Client: The target is a K Homology domain-containing protein from unclassified Methanosarcinales, possibly just one domain of it: MLRVADVINAIGRGFSPENAFLLLDDESLLFDVISIAHLTPKTLKRIKGRVIGRNGRTRRVIEDVTGVKISVYGKSIGIIGYPHQAIAAHDAIEMLINGSPHSAVYSFLEKKQRAEERFFFADDKRR

The starting binder is a nanobody: QVQLVESGGGLVQAGGSLRLSCAASGRTFGISMTGWFRQAPGKERESVAAISNNNGKTHYADSVKGRFTISRDNSKNTVYLQMNSLKPEDTAVYYCAALVEPPGRPGVYETYWGQGTQVTVSS

The two are predicted to dock like this:
């Protein structure tokens, strides 16, 4: 019952039905909402633009690195993903909301990828 | 803060199969990647396979590609290593390890290790 409400809310926050229905398929997935409803209309538009990025690039990079689905719609930014994914995506989006340069956000995401690579390879370029 | 418990090791004939399990408990929501490493007597520990908790990307050592498969069950916080076509060279203590990024300390990474499980492949 509560999962159906989450699906309806996700569609209302701009997710496609295909992405929103993921919440029914896997109870481990979270639907997280970052509200930006208290910002002025000008700031709201600017923040939404920063999160999406030119040609959707910023949103796509966050989705690819963290594994989440992101919707920027209305006065909110929605995230669907597993808890650890959602935390990572939320942090990246909060950096953008707080005015961090896109380069800092991409560096934050690259750091996560590098940490995973170093974990497996147990080595760096200097041996 | 994260405890890892391996199981499924044992003695097996060459060509046989084993399935290792790594169950995580504690503060597991910060786990970024889980992997299997092995150490044979007199040799250094080497990576075997790993899987990302973020995007599901997998890595395999060349020596196990096509024979070993890593997978994750998010509902059980458990990572599996399916080992097929086992060879005597696969004989080692197998360790589960988790790369953790604690939620309150972004960009800080810590590695937690299990106690290990013995895999012995007889000819």
């Amino acid at each position: 019952m509560l999962r159906v409400a989450d699906v309806i809310n996700a569609i209302g926050r701009g997710f496609s039905p295909e992405n929103a229905f993921l919440l029914l398929d896997d109870e481990s997935l979270l639907f997280d909402v970052i509200s930006i409803a208290h910002l002025t209309p000008k700031t709201l538009k600017r923040i939404k633009g920063r999160v999406i990025g030119r040609n959707g690039r910023t949103r796509r990079v966050i989705e690819d690195v963290t594994g989440v689905k992101i919707s920027v719609y209305g006065k909110s930014i929605g995230i669907i993903g597993y808890p650890h994914q959602a935390i990572a995506a939320h942090d990246a989006i909060e950096m953008l909301i707080n005015g961090s340069p896109h380069s800092a956000v991409y560096s934050f995401l690259e750091k996560k990828q590098r940490a995973e690579e170093r974990f497996f390879f147990a080595d760096d370029k200097r041996r | 803060q994260v405890q890892l418990v391996e199981s499924g090791g044992g003695l097996v004939q060459a060509g046989g199969s084993l399935r290792l399990s790594c169950a995580a408990s504690g503060r597991t929501f910060g786990i970024s990647m889980t992997g299997w490493f092995r150490q044979a007597p007199g040799k250094e520990r080497e990576s075997v396979a790993a899987i990302s908790n973020n995007n599901g990307k997998t890595h395999y050592a060349d020596s196990v590609k096509g024979r070993f498969t890593i997978s994750r069950d998010n509902s059980k916080n458990t990572v599996y290593l399916q080992m097929n076509s086992l060879k005597p060279e696969d004989t080692a203590v197998y360790y589960c390890a988790a790369l953790v990024e604690p939620p309150g300390r972004p960009g800080v990474y810590e590695t937690y290790w299990g106690q290990g499980t013995q895999v012995t492949v007889s000819s």

Where do they meet?

Consultant: Mostly along the target helix bearing Lys112, Ala115, Glu116, Phe119 and Phe120. The binder's CDR1, CDR3 and framework gather around Phe119, while CDR2 reaches toward target Asp64, Thr66 and Gln85. Numbering runs sequentially along each chain, without an antibody scheme. Every structure and binding outcome here is a computed prediction, not a measurement.

Client: Each step mutates the parent, meaning the best design so far. Is T34S with L99I and E101T an improvement?

Consultant: No, it's a large step backward in predicted binding, with no reliable pose. In the parent, binder Thr34 in CDR1 only grazes target Phe119. In CDR3, Leu99 rests against target Ala115, Glu116 and Phe119, and Glu101 forms a salt bridge with Lys112. Threonine cannot supply that charge and isoleucine branches differently, so either may contribute.

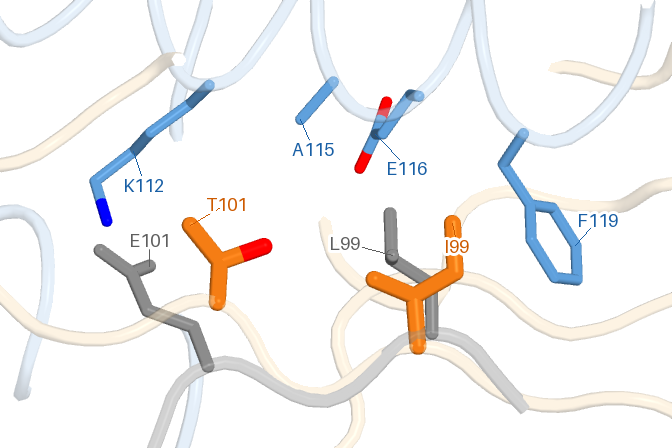
L99I and E101T laid onto the parent's pose near target Lys112, Ala115, Glu116 and Phe119, with old side chains gray, new ones orange and target residues blue. In every panel, a dashed line is a polar contact in that particular model; the text goes by what most predictions agree on, which may be fewer bonds.

Client: If I introduce M33A, does binding go down?

Consultant: No, it's predicted to go up, and M33A joins the parent. Ala33 in CDR1 keeps methionine's contacts with target Glu116 and Phe119, and binder Ala50 now reaches Phe119 too. The smaller side chain probably lets that ring settle closer.

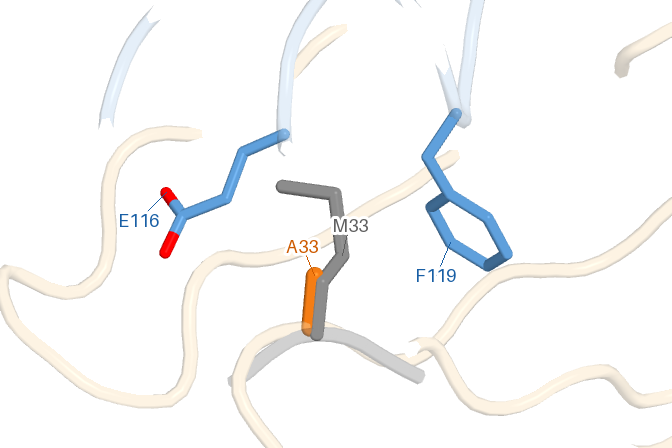
M33A beside target Glu116 and Phe119.

Client: Briefly: S32A, G35R, S52I and binding?

Consultant: They impair it severely in the prediction, leaving no trustworthy pose. Binder Ser32 in CDR1 and Ser52 in CDR2 both hydrogen-bond to target Glu116, which alanine and isoleucine side chains cannot do. Arginine also puts bulk and charge where Gly35 just skims target Phe119. Lost bonds and crowding are both plausible causes.

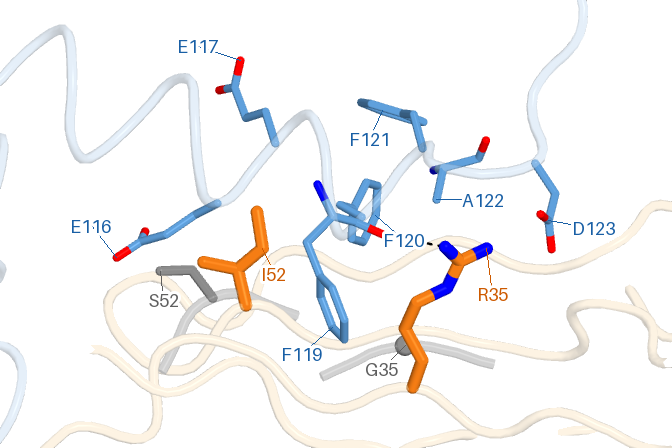
G35R and S52I near target Glu116, Phe119 and Phe120.

Client: Does E101M with Y109W beat the parent?

Consultant: No, predicted binding is far weaker, and the placement is uncertain. Methionine gives up binder Glu101's salt bridge to target Lys112, while tryptophan enlarges the CDR3 ring lying against target Ala115. Removing Glu101 has again accompanied a large loss, though never by itself.

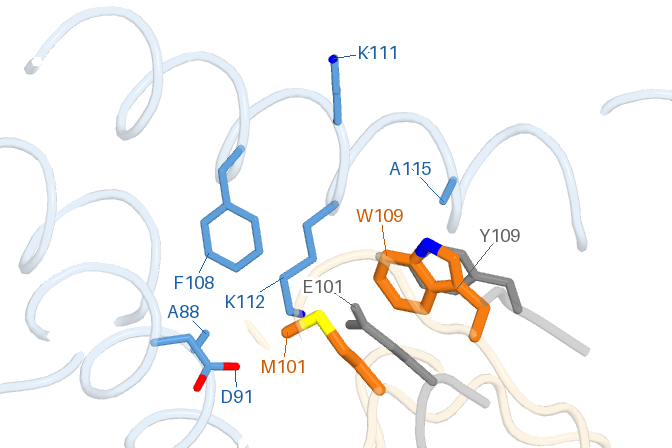
Y109W and E101M near target Lys111, Lys112 and Ala115.

Client: With N55Y, does binding drop?

Consultant: Yes, the modelled drop is steep. Asn55 in CDR2 hydrogen-bonds to the backbone of target Asp64. Tyrosine instead lies against target Val65, Lys112 and Glu116, and neighbouring binder Asn54 loses its contact with Thr66 and its bonds to Gln85 and Glu116. The ring seems to dislodge the loop, costing more than its new packing earns.

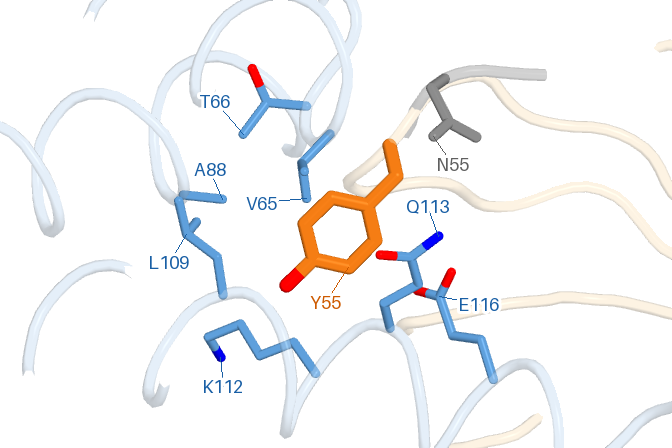
N55Y among target Val65, Thr66, Lys112 and Glu116.

Client: What do A97H and L99I do to binding?

Consultant: They're predicted to weaken it greatly. Ala97 in CDR3 touches target Phe119, whereas histidine meets Phe120, and Ile99 loses leucine's contact with Ala115. Binder Ala33 and Phe37 also switch from Phe119 to Phe120, and Ser47 stops packing against Phe120. Asn54 gains a hydrogen bond to target His84, but the larger histidine may be pushing the phenylalanines out of place.

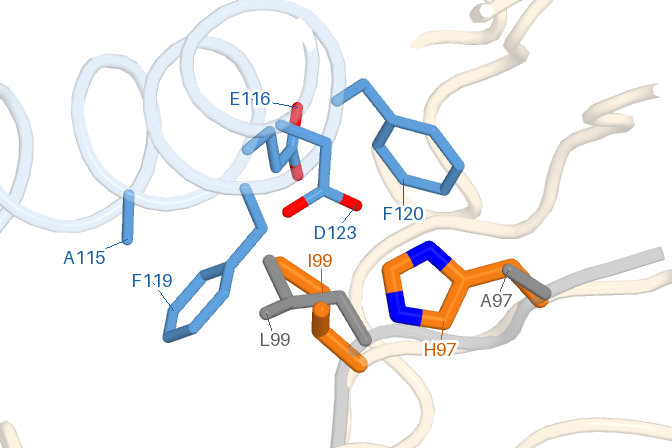
L99I and A97H beside target Ala115, Glu116, Phe119 and Phe120.

Client: Is N55A with A98Y and Y109E an improvement?

Consultant: No, it's a major predicted setback, and no dependable pose emerges. Alanine removes the binder amide that bonds to target Asp64's backbone. Tyrosine adds bulk where Ala98 in CDR3 hardly reaches target Phe119, and glutamate replaces the ring against Ala115 with a charge. Any of these could be responsible.

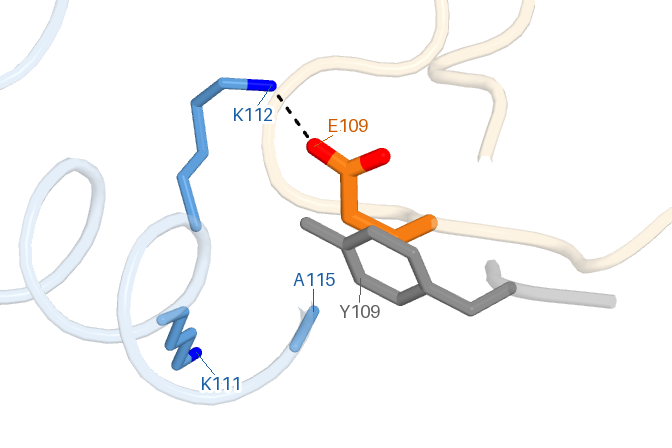
Y109E near target Lys111, Lys112 and Ala115.

Client: If I make S32Y and A50F, does binding go down?

Consultant: Yes, sharply in the prediction, with no convincing placement. Binder Ser32 bonds to target Glu116, and Ala50 in CDR2 fits against Phe119 and Phe120. Aromatic rings might seem good partners for those phenylalanines, but there is probably too little room.

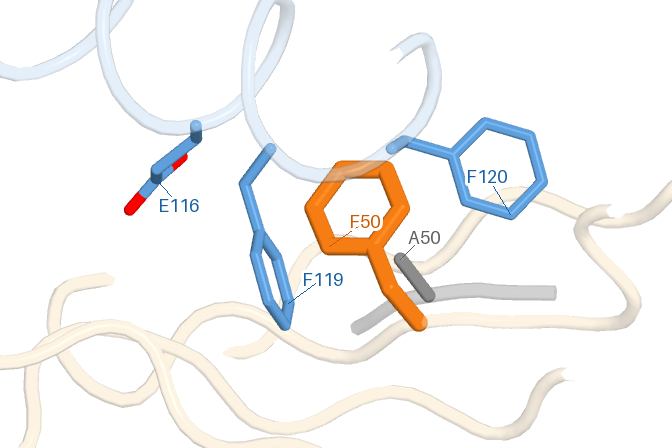
A50F near target Glu116, Phe119 and Phe120.

Client: Briefly: N54F, Y109F and binding?

Consultant: They improve predicted binding, and both carry forward. Phe54 in CDR2 keeps the contact with target Thr66 and the backbone hydrogen bond to Gln85, and now lies against His84, Gln85, Ala88 and Lys112 as well. Asn54's bond to target Glu116 goes, as does Ser32's. Phe109 still touches Ala115 without the hydroxyl. Burying more surface at 54 may outweigh the lost bonds.

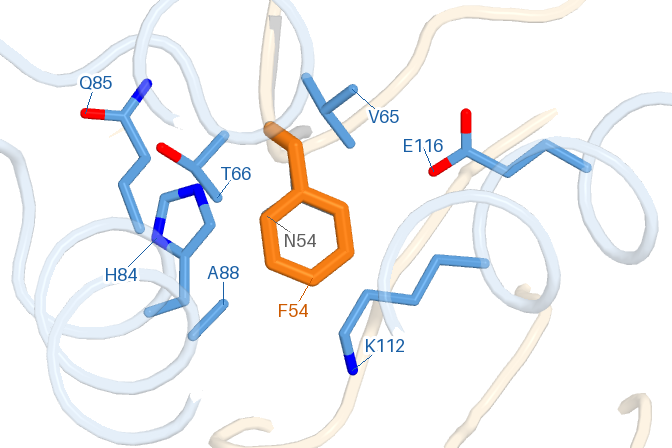
N54F among target Thr66, His84, Gln85, Ala88, Lys112 and Glu116.

Client: Is reverting with F54N an improvement over this parent?

Consultant: No, it's a predicted step backward. Binder Asn54 and Ser32 regain their bonds to target Glu116, and Phe109 picks up Lys112, but the ring's broad packing disappears. This isolates position 54: phenylalanine is favored over asparagine, apparently because filling that hollow matters more than those hydrogen bonds.

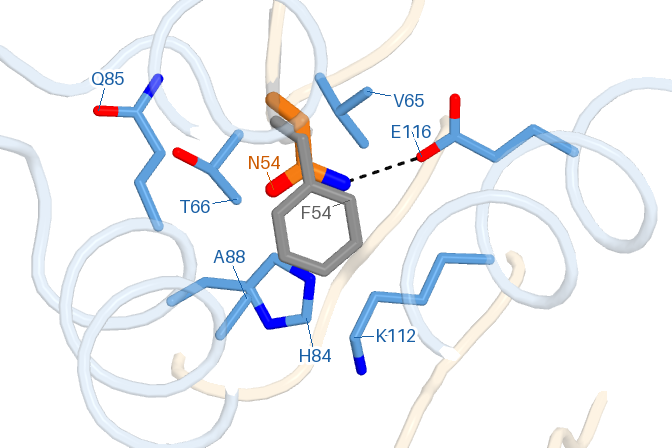
F54N among target Thr66, His84, Gln85, Ala88, Lys112 and Glu116.

Client: With A33M and T111N, does binding fall?

Consultant: Yes, it's expected to fall. Binder Met33 still meets target Glu116 and Phe119, and Asn111 in CDR3 touches Phe119 as threonine does. Phe109 gains target Lys112, but Ala50 loses Phe119. That mirrors the M33A step and suggests crowding, although T111N may share the blame.

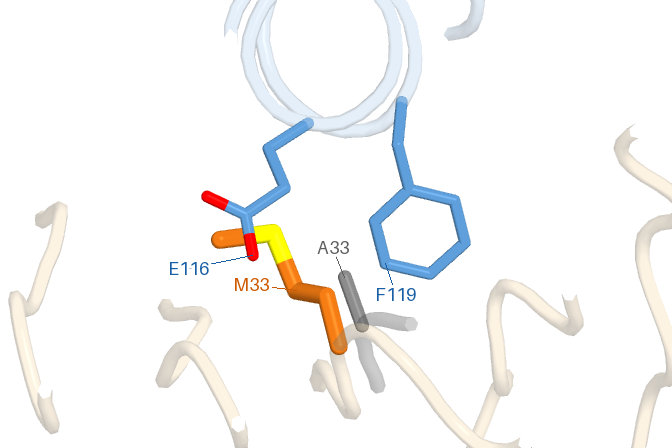
A33M beside target Glu116 and Phe119.

Client: And the effect of N53P on binding?

Consultant: It's heavily impaired in the model. Proline keeps this CDR2 position's backbone hydrogen bond to target His84 and adds packing there. However, binder Ser52 loses its bond to Glu116, Asn55 its bond to Asp64, and Ala50 its contact with Phe119. Proline's rigid backbone probably distorts the loop.

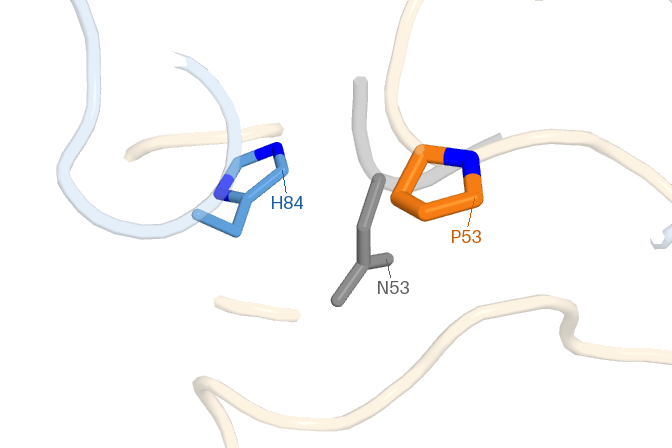
N53P beside target His84.

Client: Does G107I with F109Y and T111E improve on the parent?

Consultant: No, predicted binding is weaker. Gly107 in CDR3 only brushes target Lys111, while isoleucine reaches Phe108. Binder Tyr109 keeps target Ala115, and Glu111 keeps Phe119. Elsewhere, binder Ala33 moves from Phe119 to Phe120, Phe37 gains Phe120, Ser47 shifts its packing from Phe120 to Phe121, and Phe29 leaves Ile87. A charge beside Phe119 may unsettle the fit, but no mutation is isolated.

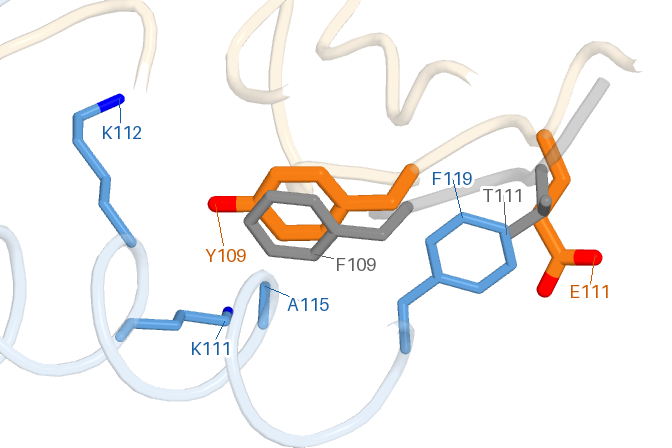
F109Y and T111E near target Lys111, Lys112, Ala115 and Phe119.

Client: If I introduce G35L, N55I and L99F, does binding go down?

Consultant: Yes, it's predicted to plunge, with no credible pose. Isoleucine cannot make binder Asn55's side-chain bond to target Asp64, and both Leu35 and Phe99 add bulk near target Phe119. Lost bonding and crowding may combine.

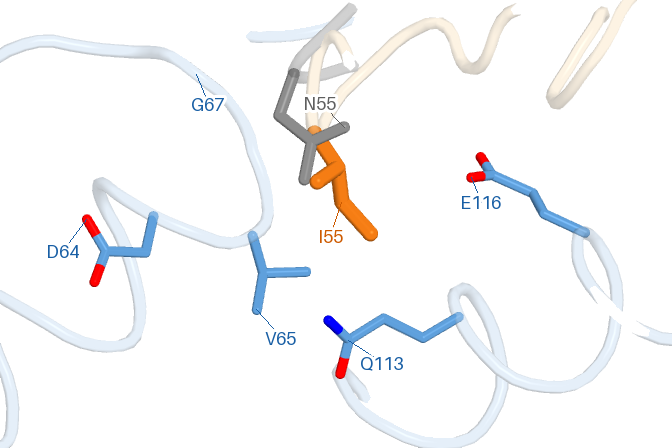
N55I laid onto the parent's pose near target Asp64, Val65 and Gly67.

Client: Briefly: N53L, F54L, G107L and binding?

Consultant: They improve it in the prediction, and all are kept. Binder Leu53 retains the backbone bond to target His84 and adds packing, without the losses seen with proline. Leu54 holds Thr66, His84 and Gln85 but releases Ala88 and Lys112. Leu107 lies against target Phe108 and Lys111, and binder Pro106 also reaches Phe108. Binder Asn55 adds a bond to Val65's backbone and Lys57 a salt bridge with Glu117, while His59 loses Phe121. Wider nonpolar contact plausibly helps, though the mutations share the credit.

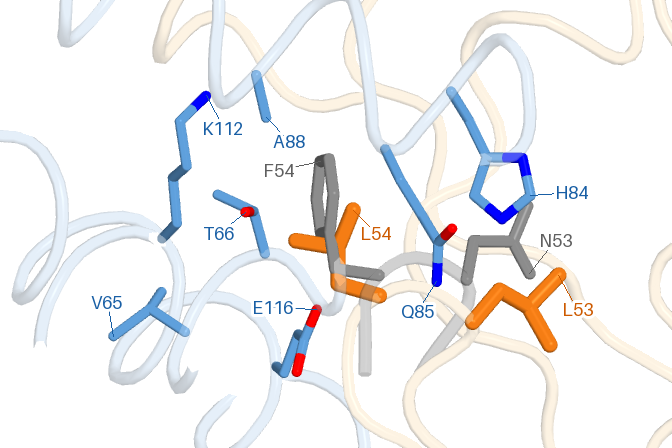
F54L and N53L near target Thr66, His84 and Gln85.

Client: Which design is best overall?

Consultant: That one, carrying M33A, N53L, N54L, G107L and Y109F relative to the start. Its predicted binding is far better, and its interface is confidently modelled: QVQLVESGGGLVQAGGSLRLSCAASGRTFGISATGWFRQAPGKERESVAAISLLNGKTHYADSVKGRFTISRDNSKNTVYLQMNSLKPEDTAVYYCAALVEPPGRPLVFETYWGQGTQVTVSS

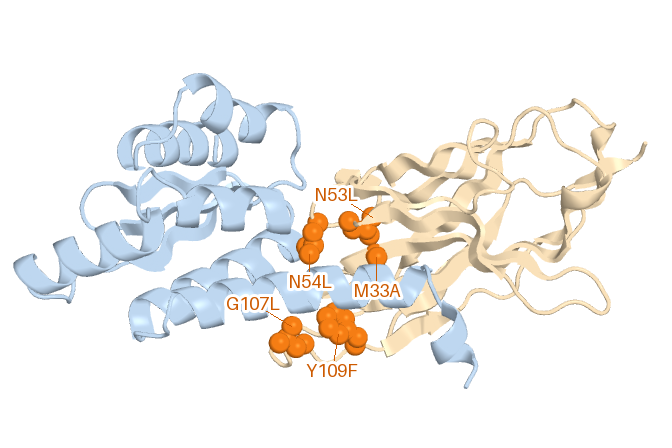
The whole final complex, with the target pale blue, the binder pale orange and side chains that differ from the start as orange spheres.

Client: So what does this target want from a binder?

Consultant: The predictions favor a snug nonpolar seat for target Phe119 and Phe120, built from binder Ala33, Ala50 and Ala97 alongside Phe37, Leu99 and Thr111. They favor a large hydrophobic side chain at 54, against target Thr66, His84 and Gln85. Leucines at 53 and 107 and phenylalanine at 109 suit the best design, though their individual contributions are unresolved.

The polar contacts to preserve are binder Asn55 to the backbone of target Asp64 and Val65 and, less certainly, Ser52 to Glu116 and Glu101 to Lys112. The predictions argue against tyrosine at 55, proline at 53 and, mostly from combined mutations, extra bulk or charge around Phe119.